Nanobody mutations against a DUF192 domain-containing protein

The target is a DUF192 domain-containing protein from Synechococcales. Its binding site consists mostly of loops rich in proline and serine.

Target: MNPPISNRLARWGALQACLLTLATAVGADQRAPSEPPQFLPIEAEWCLEPAAITTPPAATPCLQLEVPRTPRQYAWGMMGRPPLGALRGMWFRFEPASPVSFWMHRTLVPLDMVFLRGGRVIAIEASAPPCPRLPCPSYGPAEPADGVVELDGGEAERLGIRLGSAAALRWRGTSGRPDQGLASGSRHLSESQPAGPASTSSPPS

Starting nanobody: QVQLVESGGALVQPGGSLRLSCAASGFTGRIRVMRWYRQAPGKEREWVAGMTVSTGTTSYEDSVKGRFTISRDDARNTVYLQMNSLKPEDTAVYYCNVTIDGEYWGQGTQVTVSS

This is the structural model for those sequences.
């Protein structure tokens, strides 16, 4: 009888998005029963190219994006969420552009992960499957990303979002600029990694 | 415990070549993405090169394209950076970064390009 192998993702919970929520075996799965999924205000939009679809002229379809701002919100991401629905997503921002590692730990539905840099789509992970139990694979492009948009699985294809697509994201109305403080503190979001040396771009703890 | 150990950093003349190595150990599963970063004195850490293992696709920062080549040895879980035509502005501590089940950093190796 082989005992189950305990795969601990040290601080993986803090690396979702740029942070994966650490789901240690210690204290069991603290997040599943006692913490509800997060629902964030829609503060940004990504309007897609109308001419790529069909005629007649119609209102440009725009994704409506929830925007995490705090390290906790980045770590929670889409955990426990039911399907977002058409034209809904979550936009994770990284400033400066950083290596990103996203995972599907405790997500309930497949998600598309659309990786961005410099106003363009640089990679897409289509329909990443839910991962209810560690260990979970991580997804991310080899080059730095300054943003990631998560959509319901299949939405990127349905909406014609492809490698190289323009990604003209903007704040809605007077929602204002991105939270520069948190994005500047993206090192805090990547701090879930083991300490490199003065890897101060990898935050302590 | 995942560990990444860089080696191969040295002092070289402008126009010279170096090959950096990053040996990865202490994990199960496969490395999915391999990257090199560098940090010059007084500057932010910057991305240099990366490889997606499943496709073999590589990408490079513009200032190093054509001079640097990222490669790997899967049997040894080692990633390499071949650096040719080195310039003084390539002087930096070079860091290995990999994605396995998460993101991991090495401790760095110093490269100095000076006459």

Numbering is sequential along each chain, not by an antibody scheme. Every structure here is a prediction, and every binding outcome is inferred from those models without measurement. Each step mutates the template, the best design so far.

1. V33I and G102P alter Val33 in CDR1, which rests against target Ala142, and Gly102 in CDR3, which grazes target Ser138. Predicted binding is much weaker, and both are dropped. No reliable complex emerges; extra bulk at 33 or a proline-stiffened CDR3 could be responsible.

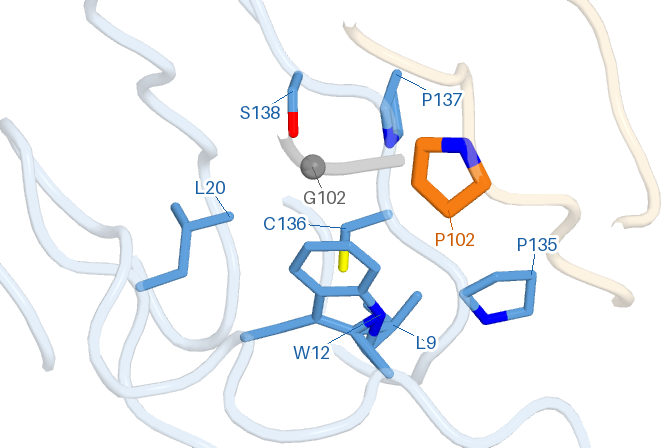
G102P laid onto the earlier pose near target Pro137 and Ser138, with the old side chain gray, the new one orange and target residues blue. These views use one predicted model apiece and draw its polar contacts as dashes; the description keeps to bonds found in a majority of the models.

2. T57I changes a CDR2 threonine with no lasting contact, and E103N a CDR3 glutamate lying against target Pro99. Computed binding goes up sharply, making this the template. Ile57 stays out of contact, while Asn103 hydrogen-bonds to the Pro99 backbone. The nanobody resettles, pairing its Ile100 backbone with that of target Ser138. Asparagine can donate a hydrogen bond where glutamate cannot, a plausible explanation, though neither mutation is tested alone.

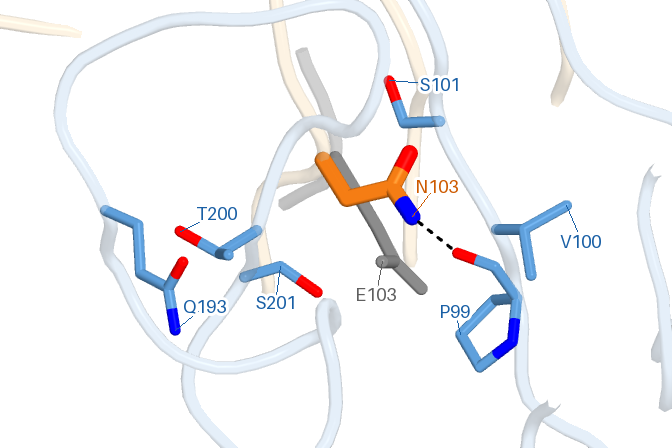
E103N beside target Pro99, Val100 and Ser101.

3. R35W replaces the CDR1 arginine that leans on target Pro99 and hydrogen-bonds to the backbone of target Pro141 and Ala142. It is predicted to diminish binding severely and is discarded. No dependable pose results, probably because a rigid indole cannot match arginine's reach to those backbone groups.

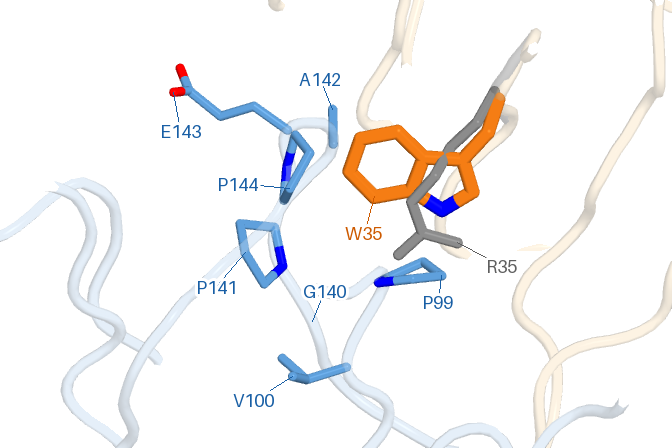
R35W laid onto the earlier pose, with target Pro99, Pro141 and Ala142.

4. R30S, R32G and M34K all fall in CDR1, where only Arg32 of the three holds the target, touching Pro137 and Tyr139 and hydrogen-bonding to the Ser138 backbone. Predicted binding is greatly reduced, so the template stays. The model cannot place this variant confidently. Lost Arg32 contacts may matter, as may a charge at 34, normally a core position.

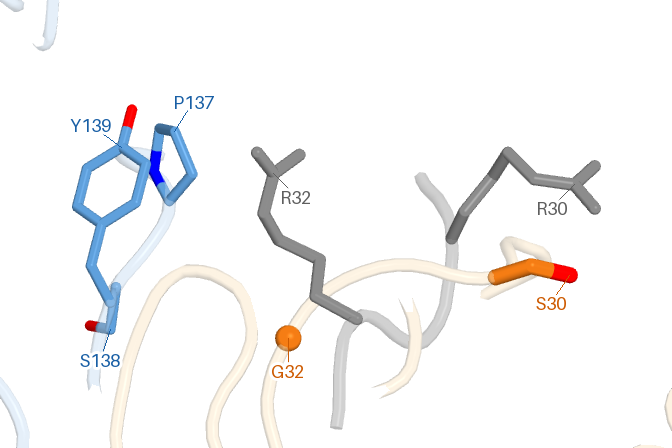
R32G and R30S, with target Pro137, Ser138 and Tyr139.

5. T58I changes a CDR2 threonine that makes no consistent contact. Predicted binding is improved, and the mutation joins the template. Ile58 also stays clear of the target, so the effect is presumably indirect. Binder Thr52 gains a hydrogen bond to the target's Ala142 backbone, Val33 moves from target Ala142 to Gly140, and Arg32 loses its hydrogen bond to target Ser138.

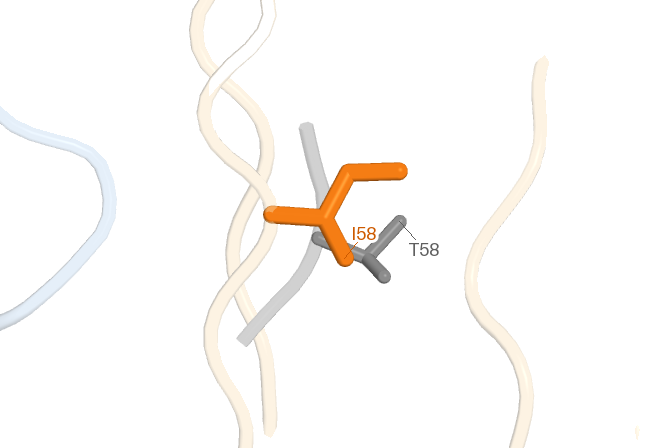
T58I, with no target residue near enough to draw.

6. R32Y, V33L and N103D replace residues engaging target Pro137, Gly140 and the Pro99 backbone, respectively. Computed binding goes down steeply, and none is kept. In an altered pose, Tyr32 and Leu33 reach additional target residues, but Asp103 disengages and CDR3 loses its backbone bonds to target Ser138. Aspartate's inability to donate asparagine's hydrogen bond is one likely factor.

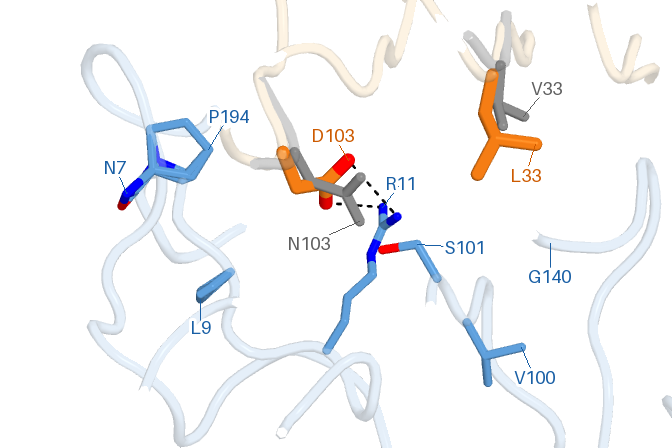
N103D and V33L near target Val100, Ser101 and Gly140, with the old binder laid onto the new pose.

7. R32A, T52V and S54R change Arg32, against target Pro137, and two CDR2 residues: Thr52, hydrogen-bonded to the target's Ala142 backbone, and Ser54, hydrogen-bonded to target Glu125. Predicted binding is stronger, and all three enter the template. The nanobody repositions, with Ala32 against Ser138, Val52 against Pro141 and Ala142, and Arg54 salt-bridged to Glu125 on the target. Charge pairing and a nonpolar fit could both contribute.

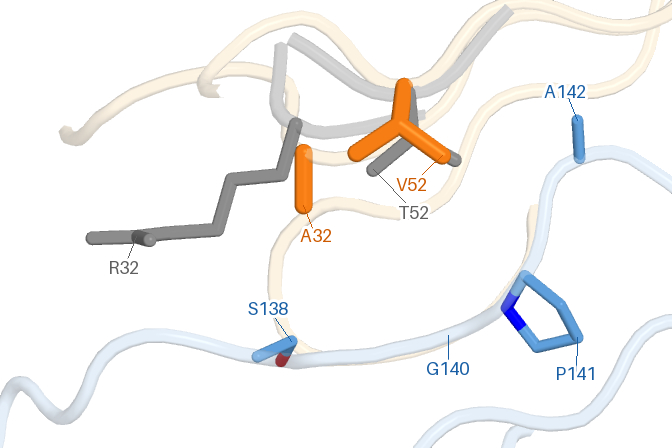
T52V and R32A near target Ser138, Pro141 and Ala142, with the old binder laid onto the new pose.

8. R54S and N103E restore two starting residues, replacing the arginine paired with target Glu125 and the asparagine bonded to target Pro99. The pair is predicted to be strongly deleterious and is rejected. Ser54 falls out of contact, and Glu103 lies against target Pro99 and Ser101 without the hydrogen bond. Either lost polar interaction could explain the drop.

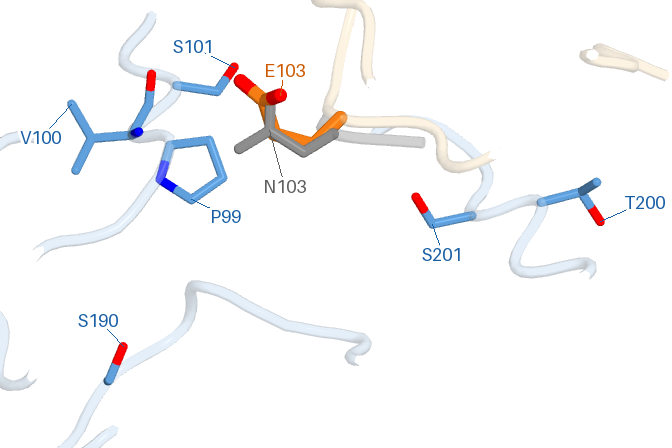
N103E beside target Pro99, Val100 and Ser101.

9. M51L in CDR2 and D101E in CDR3 alter residues that only brush target Ala142 and Ser138, respectively. Predicted binding is essentially unchanged, and the template stands. Despite some repositioning, both replacements remain marginal contacts, which probably explains the tolerance.

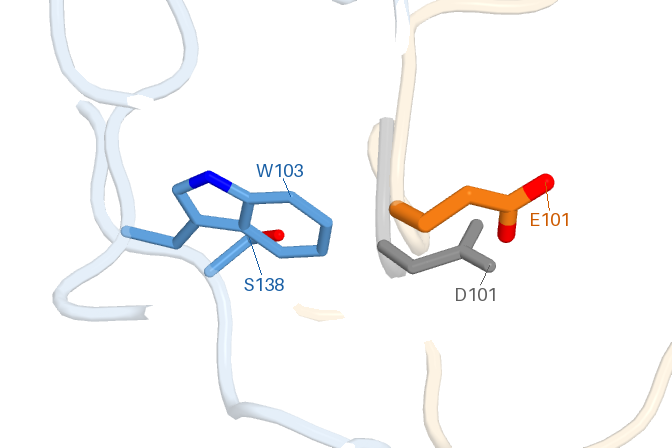
D101E with target Trp103 and Ser138.

10. G102A and Y104F change CDR3 residues that skim target Ser101 and Ser192, respectively. Predicted binding is weaker, so neither is retained. The pose moves, Ala102 still skims Ser101, and Phe104 has no persistent contact. These small differences do not clearly explain the loss.

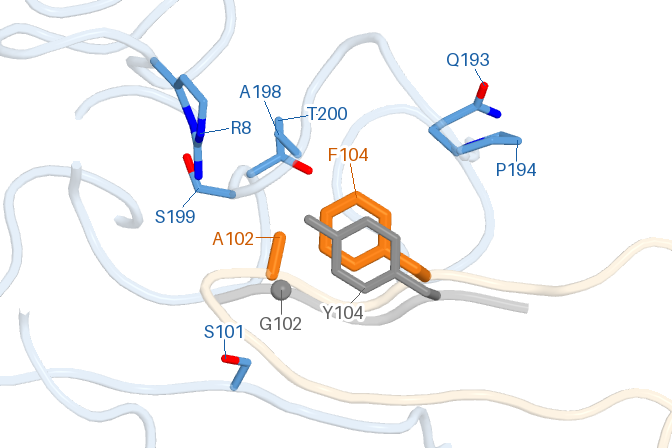
G102A and Y104F near target Ser101, Gln193 and Pro194.

11. R35L, R54A and N103I replace the side chains bonded to the target's Pro141 backbone, Glu125 and Pro99 backbone, respectively. Computed binding goes far down, and the variant is set aside. No trustworthy complex forms in the model. None of these nonpolar side chains can hydrogen-bond, a likely cause, although their separate shares are unknown.

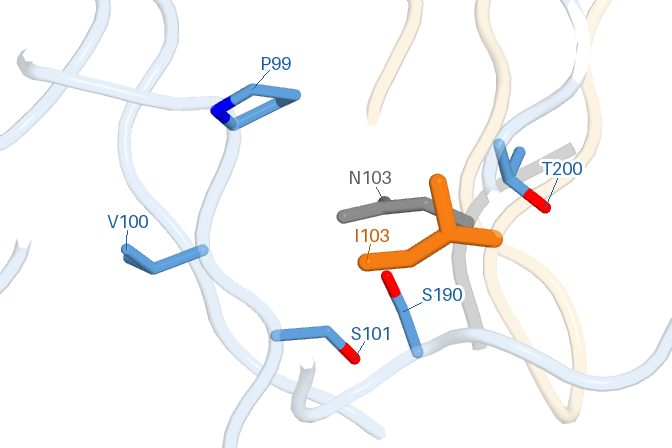
N103I laid onto the earlier pose, near target Pro99 and Ser101.

12. M51F and G102F put aromatic rings in place of residues that lightly touch target Ala142 and Ser101, respectively. The pair is predicted to be neutral and is not adopted. In a shifted pose, Phe51 stays peripheral while Phe102 meets target Gln193 and Pro194. Position 102 apparently has room for bulk, though the added contact brings no net gain here.

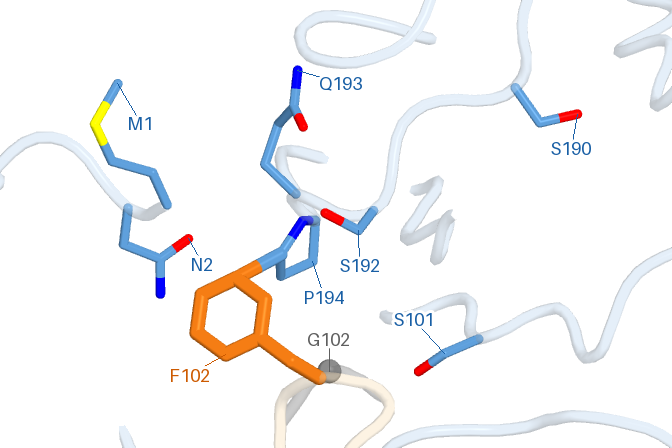
G102F near target Ser101, Gln193 and Pro194.

13. G102Y, N103D and Y104S rewrite the CDR3 stretch that grazes target Ser101, hydrogen-bonds to Pro99 and grazes Ser192. Predicted binding is markedly reduced, leaving the template as it was. Tyr102 finds target His188 as the nanobody moves, but Ser104 disengages, Asp103 makes only glancing contacts, and binder Asn97 leaves target Pro99. As in step 6, suspicion falls on the missing Asn103 amide.

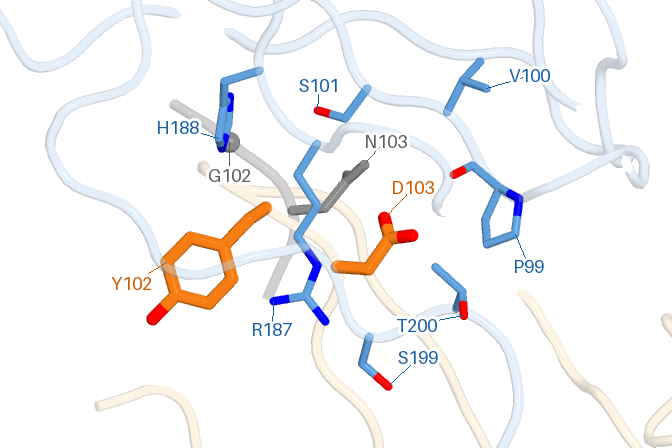
N103D and G102Y, with target Pro99, Ser101 and His188.

14. G50L adds a side chain to a CDR2 glycine in faint contact with target Ala142. It is predicted to diminish binding drastically and is not carried forward. The model finds no convincing pose, suggesting that leucine crowds the space the target loop occupies.

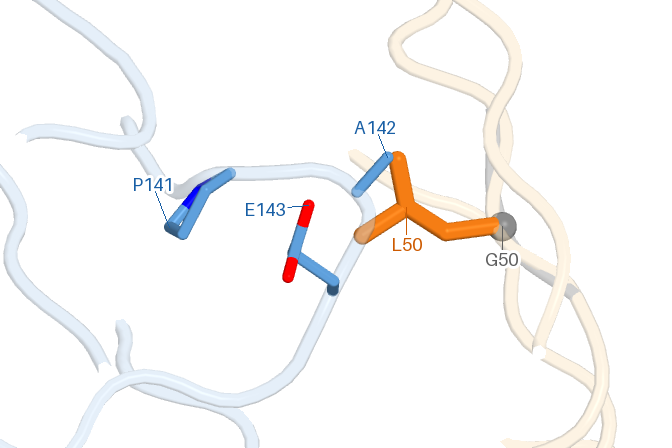
G50L laid onto the earlier pose, beside target Pro141, Ala142 and Glu143.

15. A32M lengthens the CDR1 residue resting on target Ser138. Computed binding stays about level, so the template keeps alanine. Met32 spans target Pro137 to Tyr139, and CDR3 gains contacts at Ser138 while losing some at Pro99. The gains and losses seem to cancel.

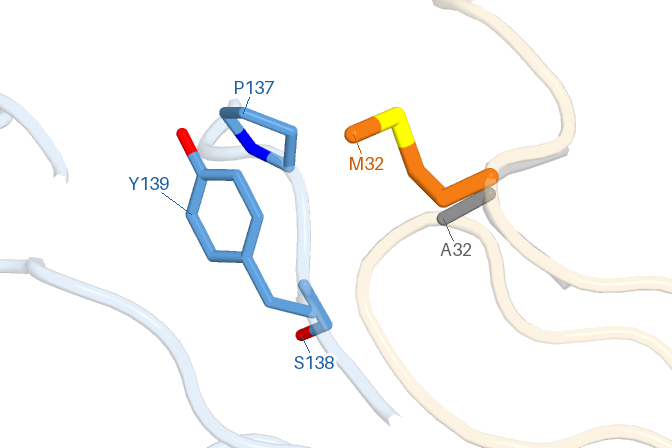
A32M with target Pro137, Ser138 and Tyr139.

16. D101N neutralizes the CDR3 aspartate at the fringe of target Ser138. Predicted binding is about the same, and the template is retained. The pose adjusts, but Asn101 is equally peripheral, so this charge appears dispensable.

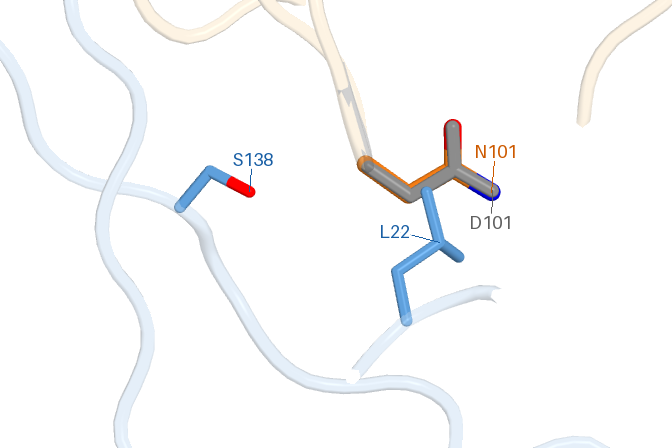
D101N near target Leu22 and Ser138, with the old binder laid onto the new pose.

The best design is the step 7 template, carrying R32A, T52V, S54R, T57I, T58I and E103N. Its interface is confidently modelled, and its predicted binding is far stronger than at the start.

Final nanobody: QVQLVESGGALVQPGGSLRLSCAASGFTGRIAVMRWYRQAPGKEREWVAGMVVRTGIISYEDSVKGRFTISRDDARNTVYLQMNSLKPEDTAVYYCNVTIDGNYWGQGTQVTVSS

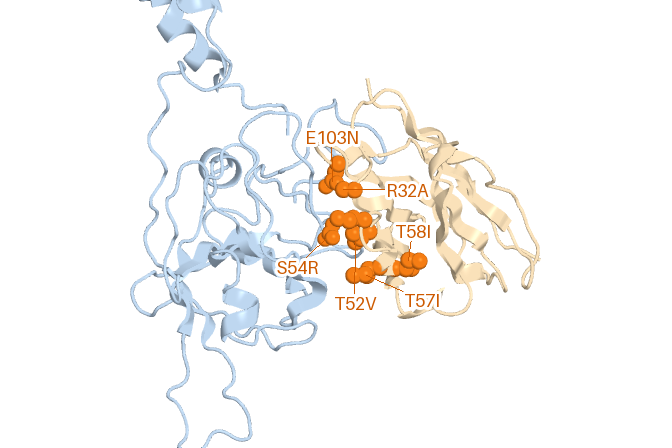
The final complex, with the target pale blue, the binder pale orange and side chains that differ from the start as orange spheres.

The predictions favor a binder that hydrogen-bonds to this target's loop backbone and fits closely around its prolines. Binder Arg35 bridges target Pro99 and Pro141, with Tyr37 and Asn97 also against Pro99. Binder Trp47 covers target Ala142 to Pro144, Val52 gives a compact nonpolar contact at Pro141 and Ala142, and the Ile100 backbone bonds to target Ser138. The models also favor a neutral hydrogen-bond donor, asparagine, at binder position 103 and arginine at 54 opposite target Glu125, although neither is tested in isolation. Isoleucine at 58 appears to help indirectly, while 32, 51 and 101 allow some variation. The predictions argue against replacing Arg35, adding bulk at Gly50 and, less certainly, putting an acidic or nonpolar side chain at 103.